# Substitutions in a helical minibinder against a bacterial RNA-binding protein

A histidine beside a cluster of valine, isoleucine and phenylalanine side chains marks the binding site on this target, an RNA-binding protein from Pseudomonadota, or possibly one domain of it. None of the binders here has been made or assayed, and all structures and binding effects are computed.

Target sequence: MSNEENVPTQFGIFYPTGYIVVAFPEKDDACKVQEDLMTGGYEESECKLYEADKIASIAKSHLDDAGPLAKLGASDQYEKKHLEAAKDGCTFLVIHAPNKDDAERVMRVVRRVSFEFAHRYQHLAIRDLK

Starting binder, 81 residues: MIFMIIFMMAMAEEMSPDDLRRMLRELERMLREIEEEEERAAREEAEDDDEEDEEERRERRIRKEMLKILISFIRELIRSQ

Computed backbone of the complex, before any changes:
């Protein structure tokens, strides 16, 4: 029988300790992964899709000139990958994955299609997933 | 690290005021924890030759600054609503 159910279904950002960002060259692939995750029980709020234009717009607003974000180091290898993906028009899927088991389940679905990268964000740290 | 904040900003703009306040509390807790870690590391360095990686110290400092930026952004977002 099912578990205790009053766990808040918070968007992954409430738990910056556990989400995955996947960059897809093809929007249709991102949509398919999102659909597959939702068929497997994920809520739409747990696997949000963002267009490159949206991400680039936020980046441009906050990374231009000598703002505080510019001082954090733009030469990080992960930053370069994200920037390149946004400039190339990739579609991003942000997926709530609070623990390792959730992350493994998500990646089994993600690996069904081609993706540029998958980064797991945990305690404001990034891990590359293969 | 910067794009982590950008994705969090993108998500925050779609959140309810209640969700934003919960996020803010969690981020503030994380900042306090990092500040406590820094203080402990400083004491251990003075008392022990157990060498902490220079890169680990830099990453902790960067995370602290990232949290401050995000907290400021979330507070402003809540205030603007």
């Amino acid at each position: 029988m099912s578990n205790e159910e009053n766990v808040p279904t918070q968007f992954g950002i409430f738990y910056p300790t556990g989400y995955i960002v996947v960059a897809f060259p093809e929007k249709d692939d991102a949509c398919k992964v999102q659909e597959d995750l939702m068929t497997g029980g994920y809520e739409e709020s747990e696997c949000k899709l963002y267009e490159a234009d949206k991400i680039a717009s936020i980046a441009k607003s906050h990374l231009d000139d000598a703002g505080p974000l510019a001082k954090l180091g733009a030469s990080d290898q992960y930053e370069k990958k994200h920037l390149e993906a946004a400039k190339d028009g990739c579609t991003f899927l942000v997926i709530h994955a609070p623990n390792k088991d959730d992350a493994e389940r998500v990646m089994r679905v993600v690996r069904r299609v081609s993706f540029e990268f998958a980064h797991r964000y945990q305690h404001l740290a990034i891990r590359d997933l293969k | 690290m910067i794009f982590m904040i950008i994705f969090m900003m993108a998500m925050a703009e779609e959140m309810s005021p209640d969700d934003l306040r919960r996020m803010l509390r969690e981020l503030e807790r994380m900042l306090r924890e990092i500040e406590e870690e820094e203080e402990r590391a400083a004491r251990e360095e003075a008392e022990d030759d157990d060498e902490e990686d220079e890169e680990e110290r830099r990453e902790r400092r960067i995370r602290k600054e990232m949290l401050k930026i995000l907290i400021s952004f979330i507070r402003e977002l809540i205030r603007s609503q």

The binder's first helix supplies most of the starting interface, lying across the target's strands and helices. Its third helix adds contacts around target H62, L69 and L72. Each round modifies the current lead, initially this starting design.

## Round 1: I2L/A12L

The I2L/A12L variant is predicted to bind about as well as the starting design. Leucine at binder position 2 keeps isoleucine's contacts with target L63, L69 and E79 but loses L72. Position 12 makes no lasting contact as either residue. Neither substitution is kept.

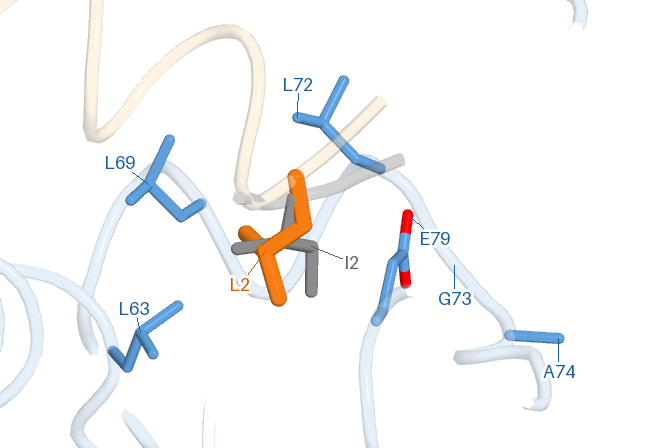
I2L near target L63, L69, L72 and E79, with the old side chain gray, the new one orange and target residues blue. Throughout, dashed lines are the polar contacts of just the one model drawn; the discussion ignores those that don't recur across predictions.

## Round 2: F3E/M4I

Variant F3E/M4I is modelled as an improved binder and becomes the current lead. Binder F3 lies against target I55, E79, H82 and L83, whereas glutamate meets Y78, H82 and Y121 and hydrogen-bonds to Y121. Binder position 4 touches target Y121 before and after. The new bond may help, but the two substitutions cannot be credited separately.

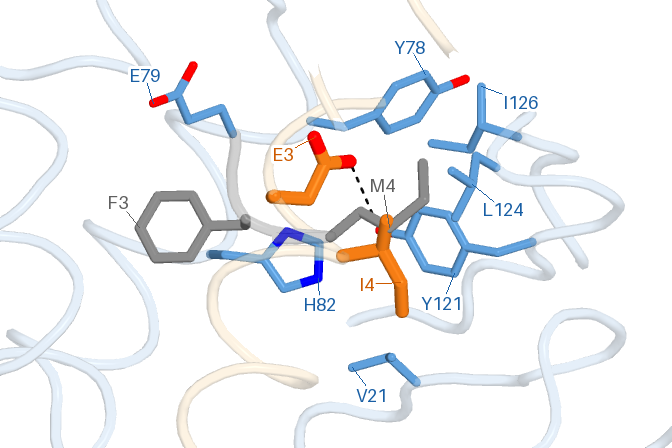
F3E/M4I beside target Y78, E79, H82 and Y121.

## Round 3: F73L

F73L is flagged for a predicted affinity loss. This third-helix position still touches target H62, but the binder shifts, separating its M9 from target I58 and its M11 from target Y50. F73 stays.

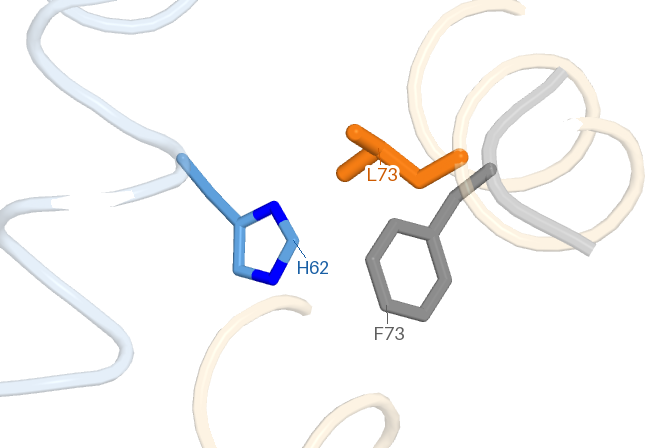
F73L next to target H62.

## Round 4: I6L

I6L is expected to leave the strength of the complex essentially unchanged. Leucine retains contact with target I58 and A59 while giving up L63, suggesting that this nonpolar patch accepts either branching pattern. The current lead keeps I6.

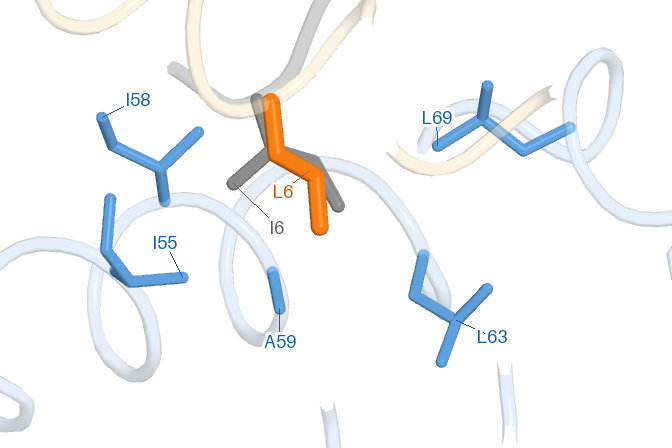
I6L among target I55, I58, A59 and L63.

## Round 5: F7Y

With F7Y, the binder is predicted to hold the target far more strongly. The ring occupies the same pocket, lined by target V21, I55, H82, F92 and V94, and gains a hydrogen bond to H82. The added hydroxyl apparently satisfies the pocket's polar member at no cost to hydrophobic packing. Y7 is carried forward.

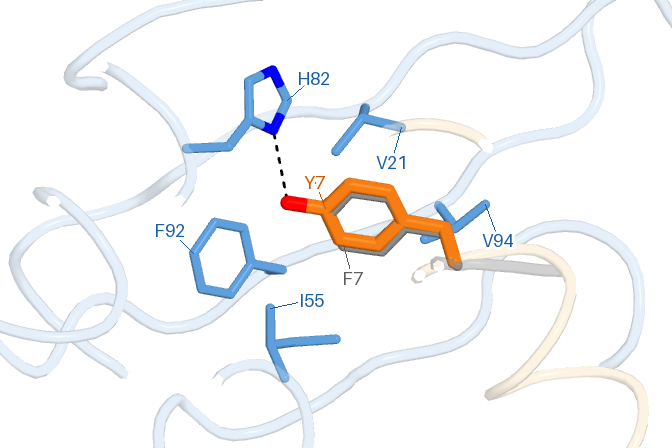
F7Y amid target V21, I55, H82, F92 and V94.

## Round 6: Y7H

Once Y7H is introduced, binding is expected to fall far below that of the current lead. The variant cannot be placed reliably, so its contacts are unknown. Histidine can hydrogen-bond, but its smaller, more polar ring may be a poor replacement for tyrosine against target V21, I55, F92 and V94. Y7 stays.

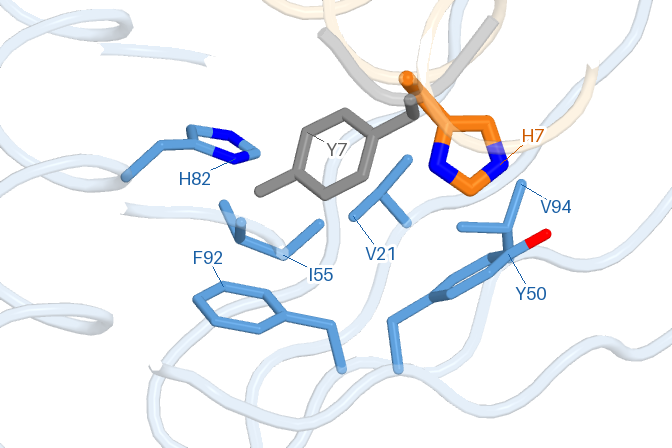
Y7H overlaid on the earlier design's pose, with target V21, I55, H82, F92 and V94.

## Round 7: E3S

The E3S variant is predicted to bind less avidly than the current lead. Serine preserves the hydrogen bond to target Y121 and contact with H82, but loses glutamate's packing against Y78, E79 and Y121. The bond alone seems insufficient, and E3 is retained.

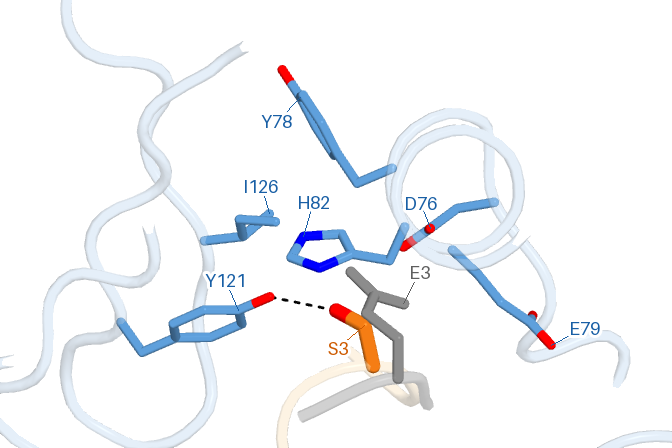
E3S with target Y78, E79, H82 and Y121.

## Round 8: Y7F/M66S

Variant Y7F/M66S is modelled as a severely compromised binder and is dropped. Phenylalanine keeps the pocket's hydrophobic contacts but neither touches nor bonds to target H82. In the third helix, binder M66 rests on target L69, while serine only grazes L72. Losing the tyrosine hydroxyl probably contributes, given round 5, but the share due to M66S is unknown.

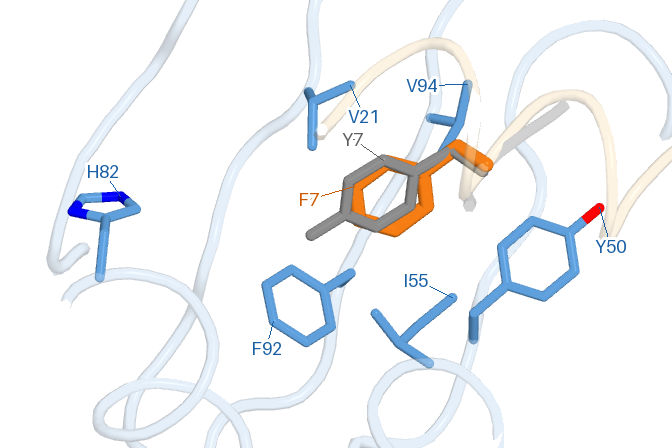
Y7F surrounded by target V21, I55, H82, F92 and V94.

## Round 9: F73P

F73P is flagged as roughly neutral for predicted affinity and is not adopted. Contact with target H62 persists as the binder shifts, losing the same I58 and Y50 contacts as in round 3. New contacts appear, including a backbone hydrogen bond between binder M1 and target A74. These might compensate, though they do not clearly explain why helix-disrupting proline fares better than leucine.

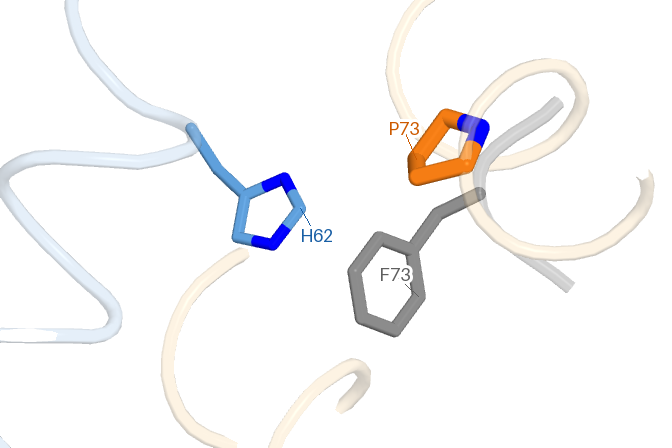
F73P next to target H62.

## Round 10: Y7W

Y7W is expected to weaken the complex. Tryptophan keeps the pocket contacts and a hydrogen bond to target H82. It also reaches target Y50, which loses its contact with binder M11. The larger ring may crowd its neighbors, and tyrosine is retained.

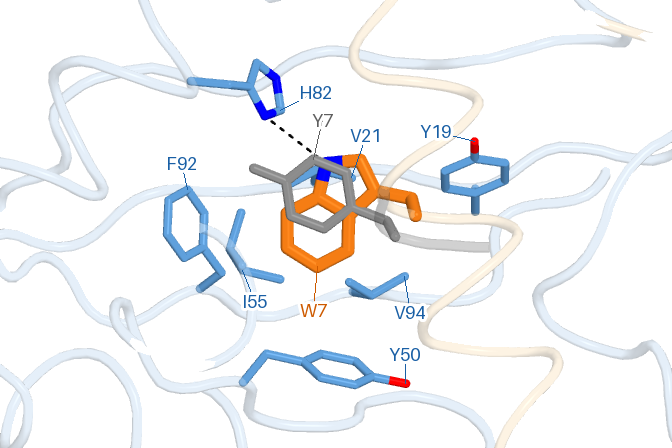
Y7W among target V21, Y50, I55, H82, F92 and V94.

## Round 11: E13I

If the binder carries E13I, it is predicted to bind much less strongly. Binder E13 forms a salt bridge with target K54, which uncharged isoleucine cannot make. That loss is a plausible cause, although the variant yields no trustworthy structure to inspect. E13 stays.

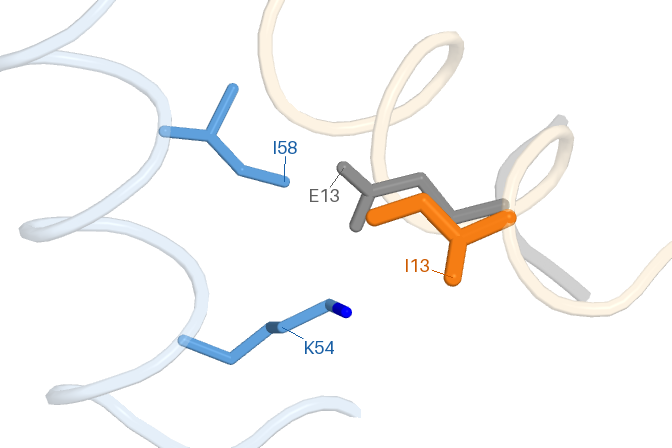
E13I superimposed on the earlier design's pose, beside target K54 and I58.

## Round 12: E14N

With E14N in place, binding is expected to decrease sharply. Binder E14 pairs with target K48 and leans on Y50. The variant's placement is uncertain, but asparagine is shorter and neutral, so the missing salt bridge is a likely factor. E14 also stays.

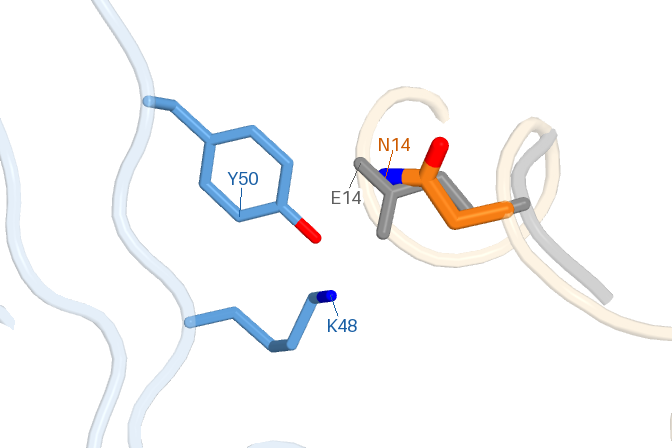
E14N laid over the earlier design's pose, beside target K48 and Y50.

## Round 13: I2A

The I2A variant is predicted to bind more avidly and becomes the current lead. Isoleucine touches target L63, L69, A74 and E79, while alanine touches only L69. Elsewhere, binder E65 gains contact with target P68, and binder E3 leaves target Y78 and lies close to the like-charged E79. A smaller side chain may let the helices settle better, but the contacts offer no clear explanation.

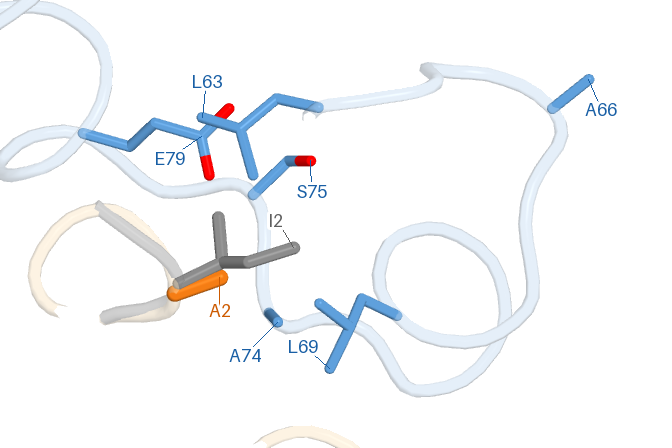
I2A near target L63, L69, A74 and E79.

## Round 14: I5A

Variant I5A is modelled as equivalent to the current lead. Binder position 5 trades target L63 for L69, and other contacts rearrange, with binder I69 gaining target P68 and L72 while binder I6 loses target I55. The gains and losses appear to balance, and I5 remains.

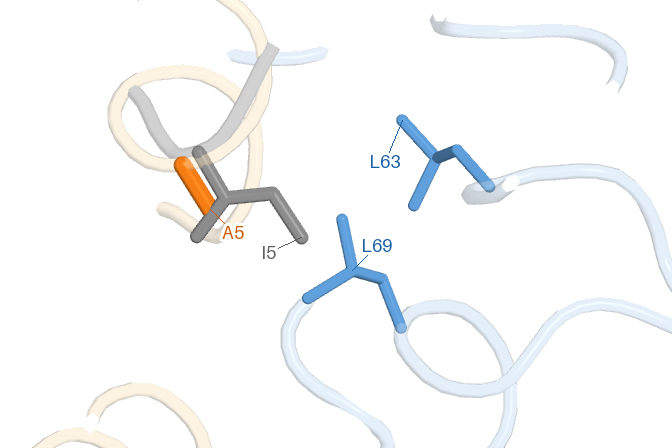
I5A with target L63 and L69.

## Round 15: E3Q

E3Q is flagged for a predicted drop in affinity. Glutamine keeps the packing and the hydrogen bond to target Y121, adds Y78, and removes a negative charge near target D76 and E79. These changes look favorable, so the contacts do not explain the result. E3 is kept.

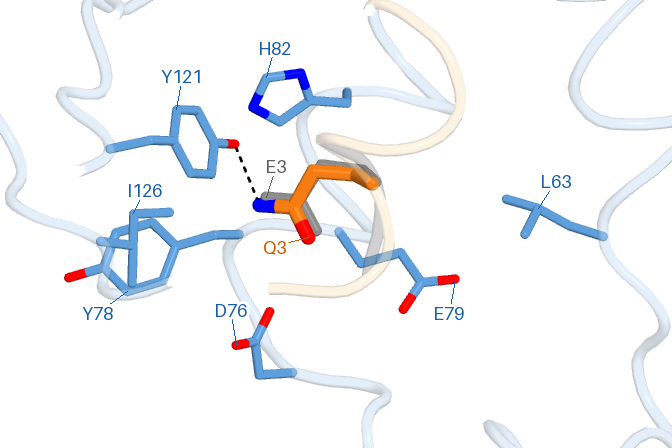
E3Q beside target D76, Y78, E79, H82 and Y121.

## Round 16: A10T/E65L

A10T/E65L is expected to weaken the complex greatly and is discarded. In the current lead, A10 sits against target Y50, and third-helix E65 lies along target P68, L69 and L72. No dependable arrangement emerges for the variant. Branched threonine could crowd target Y50, or leucine could reseat the third helix, but neither effect is isolated.

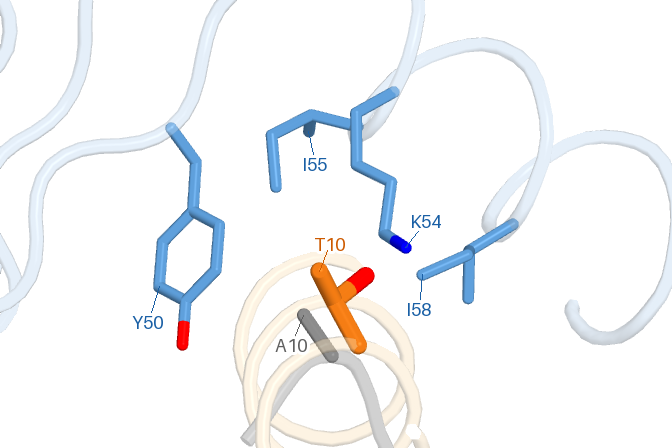
A10T mapped onto the earlier design's pose, with target Y50, K54, I55 and I58.

## Round 17: E65Y

Given E65Y, the binder is predicted to bind far less strongly. Tyrosine keeps contact with target P68 and L72 but loses L69. The binder shifts, breaking its M1 backbone hydrogen bond to target D76 and parting its I6 and E14 from target I55 and Y50, respectively. The bulky ring may be displacing the first helix indirectly. E65 stays.

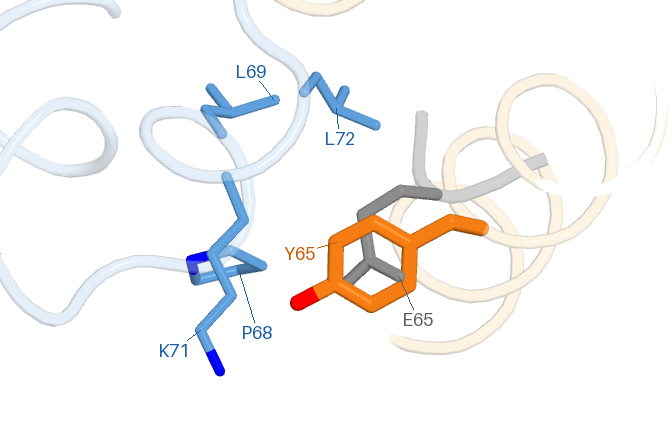
E65Y near target P68, L69, K71 and L72.

## The design with I2A/F3E/M4I/F7Y

The best design overall carries I2A/F3E/M4I/F7Y. Its interface is confidently modelled, and its predicted binding is far better than that of the starting design.

Final sequence: MAEIIIYMMAMAEEMSPDDLRRMLRELERMLREIEEEEERAAREEAEDDDEEDEEERRERRIRKEMLKILISFIRELIRSQ

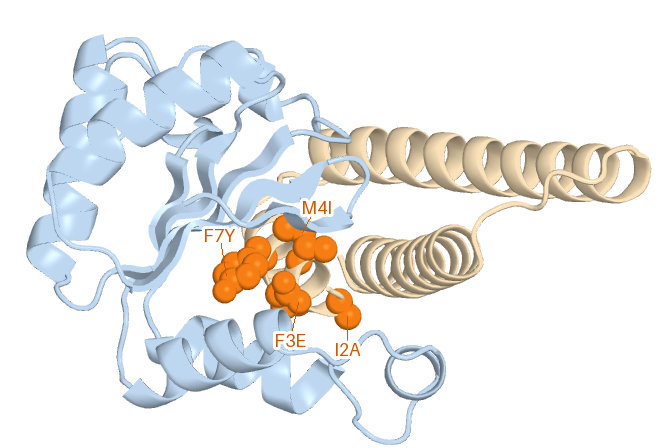
The whole final complex, with the target pale blue, the binder pale orange and side chains that differ from the start as orange spheres.

## What this target wants

The predictions favor a first helix anchored by tyrosine at binder position 7, filling the hydrophobic pocket and hydrogen-bonding to target H82. Phenylalanine, histidine and tryptophan all fall short. They also favor glutamates at binder positions 13 and 14, opposite target K54 and K48, and at position 3, bonding to target Y121 despite nearby acidic residues.

Alanine is preferred to isoleucine at binder position 2, while positions 5 and 6 tolerate the nonpolar replacements tried. Binder I4, A10 and M66 are reasonable to keep, though each is varied only alongside another substitution. For predicted affinity, avoid removing the position 7 hydroxyl, neutralizing the glutamates at 3, 13 or 14, or introducing tyrosine at 65 or leucine at 73, both of which disturb how the first helix sits on the target.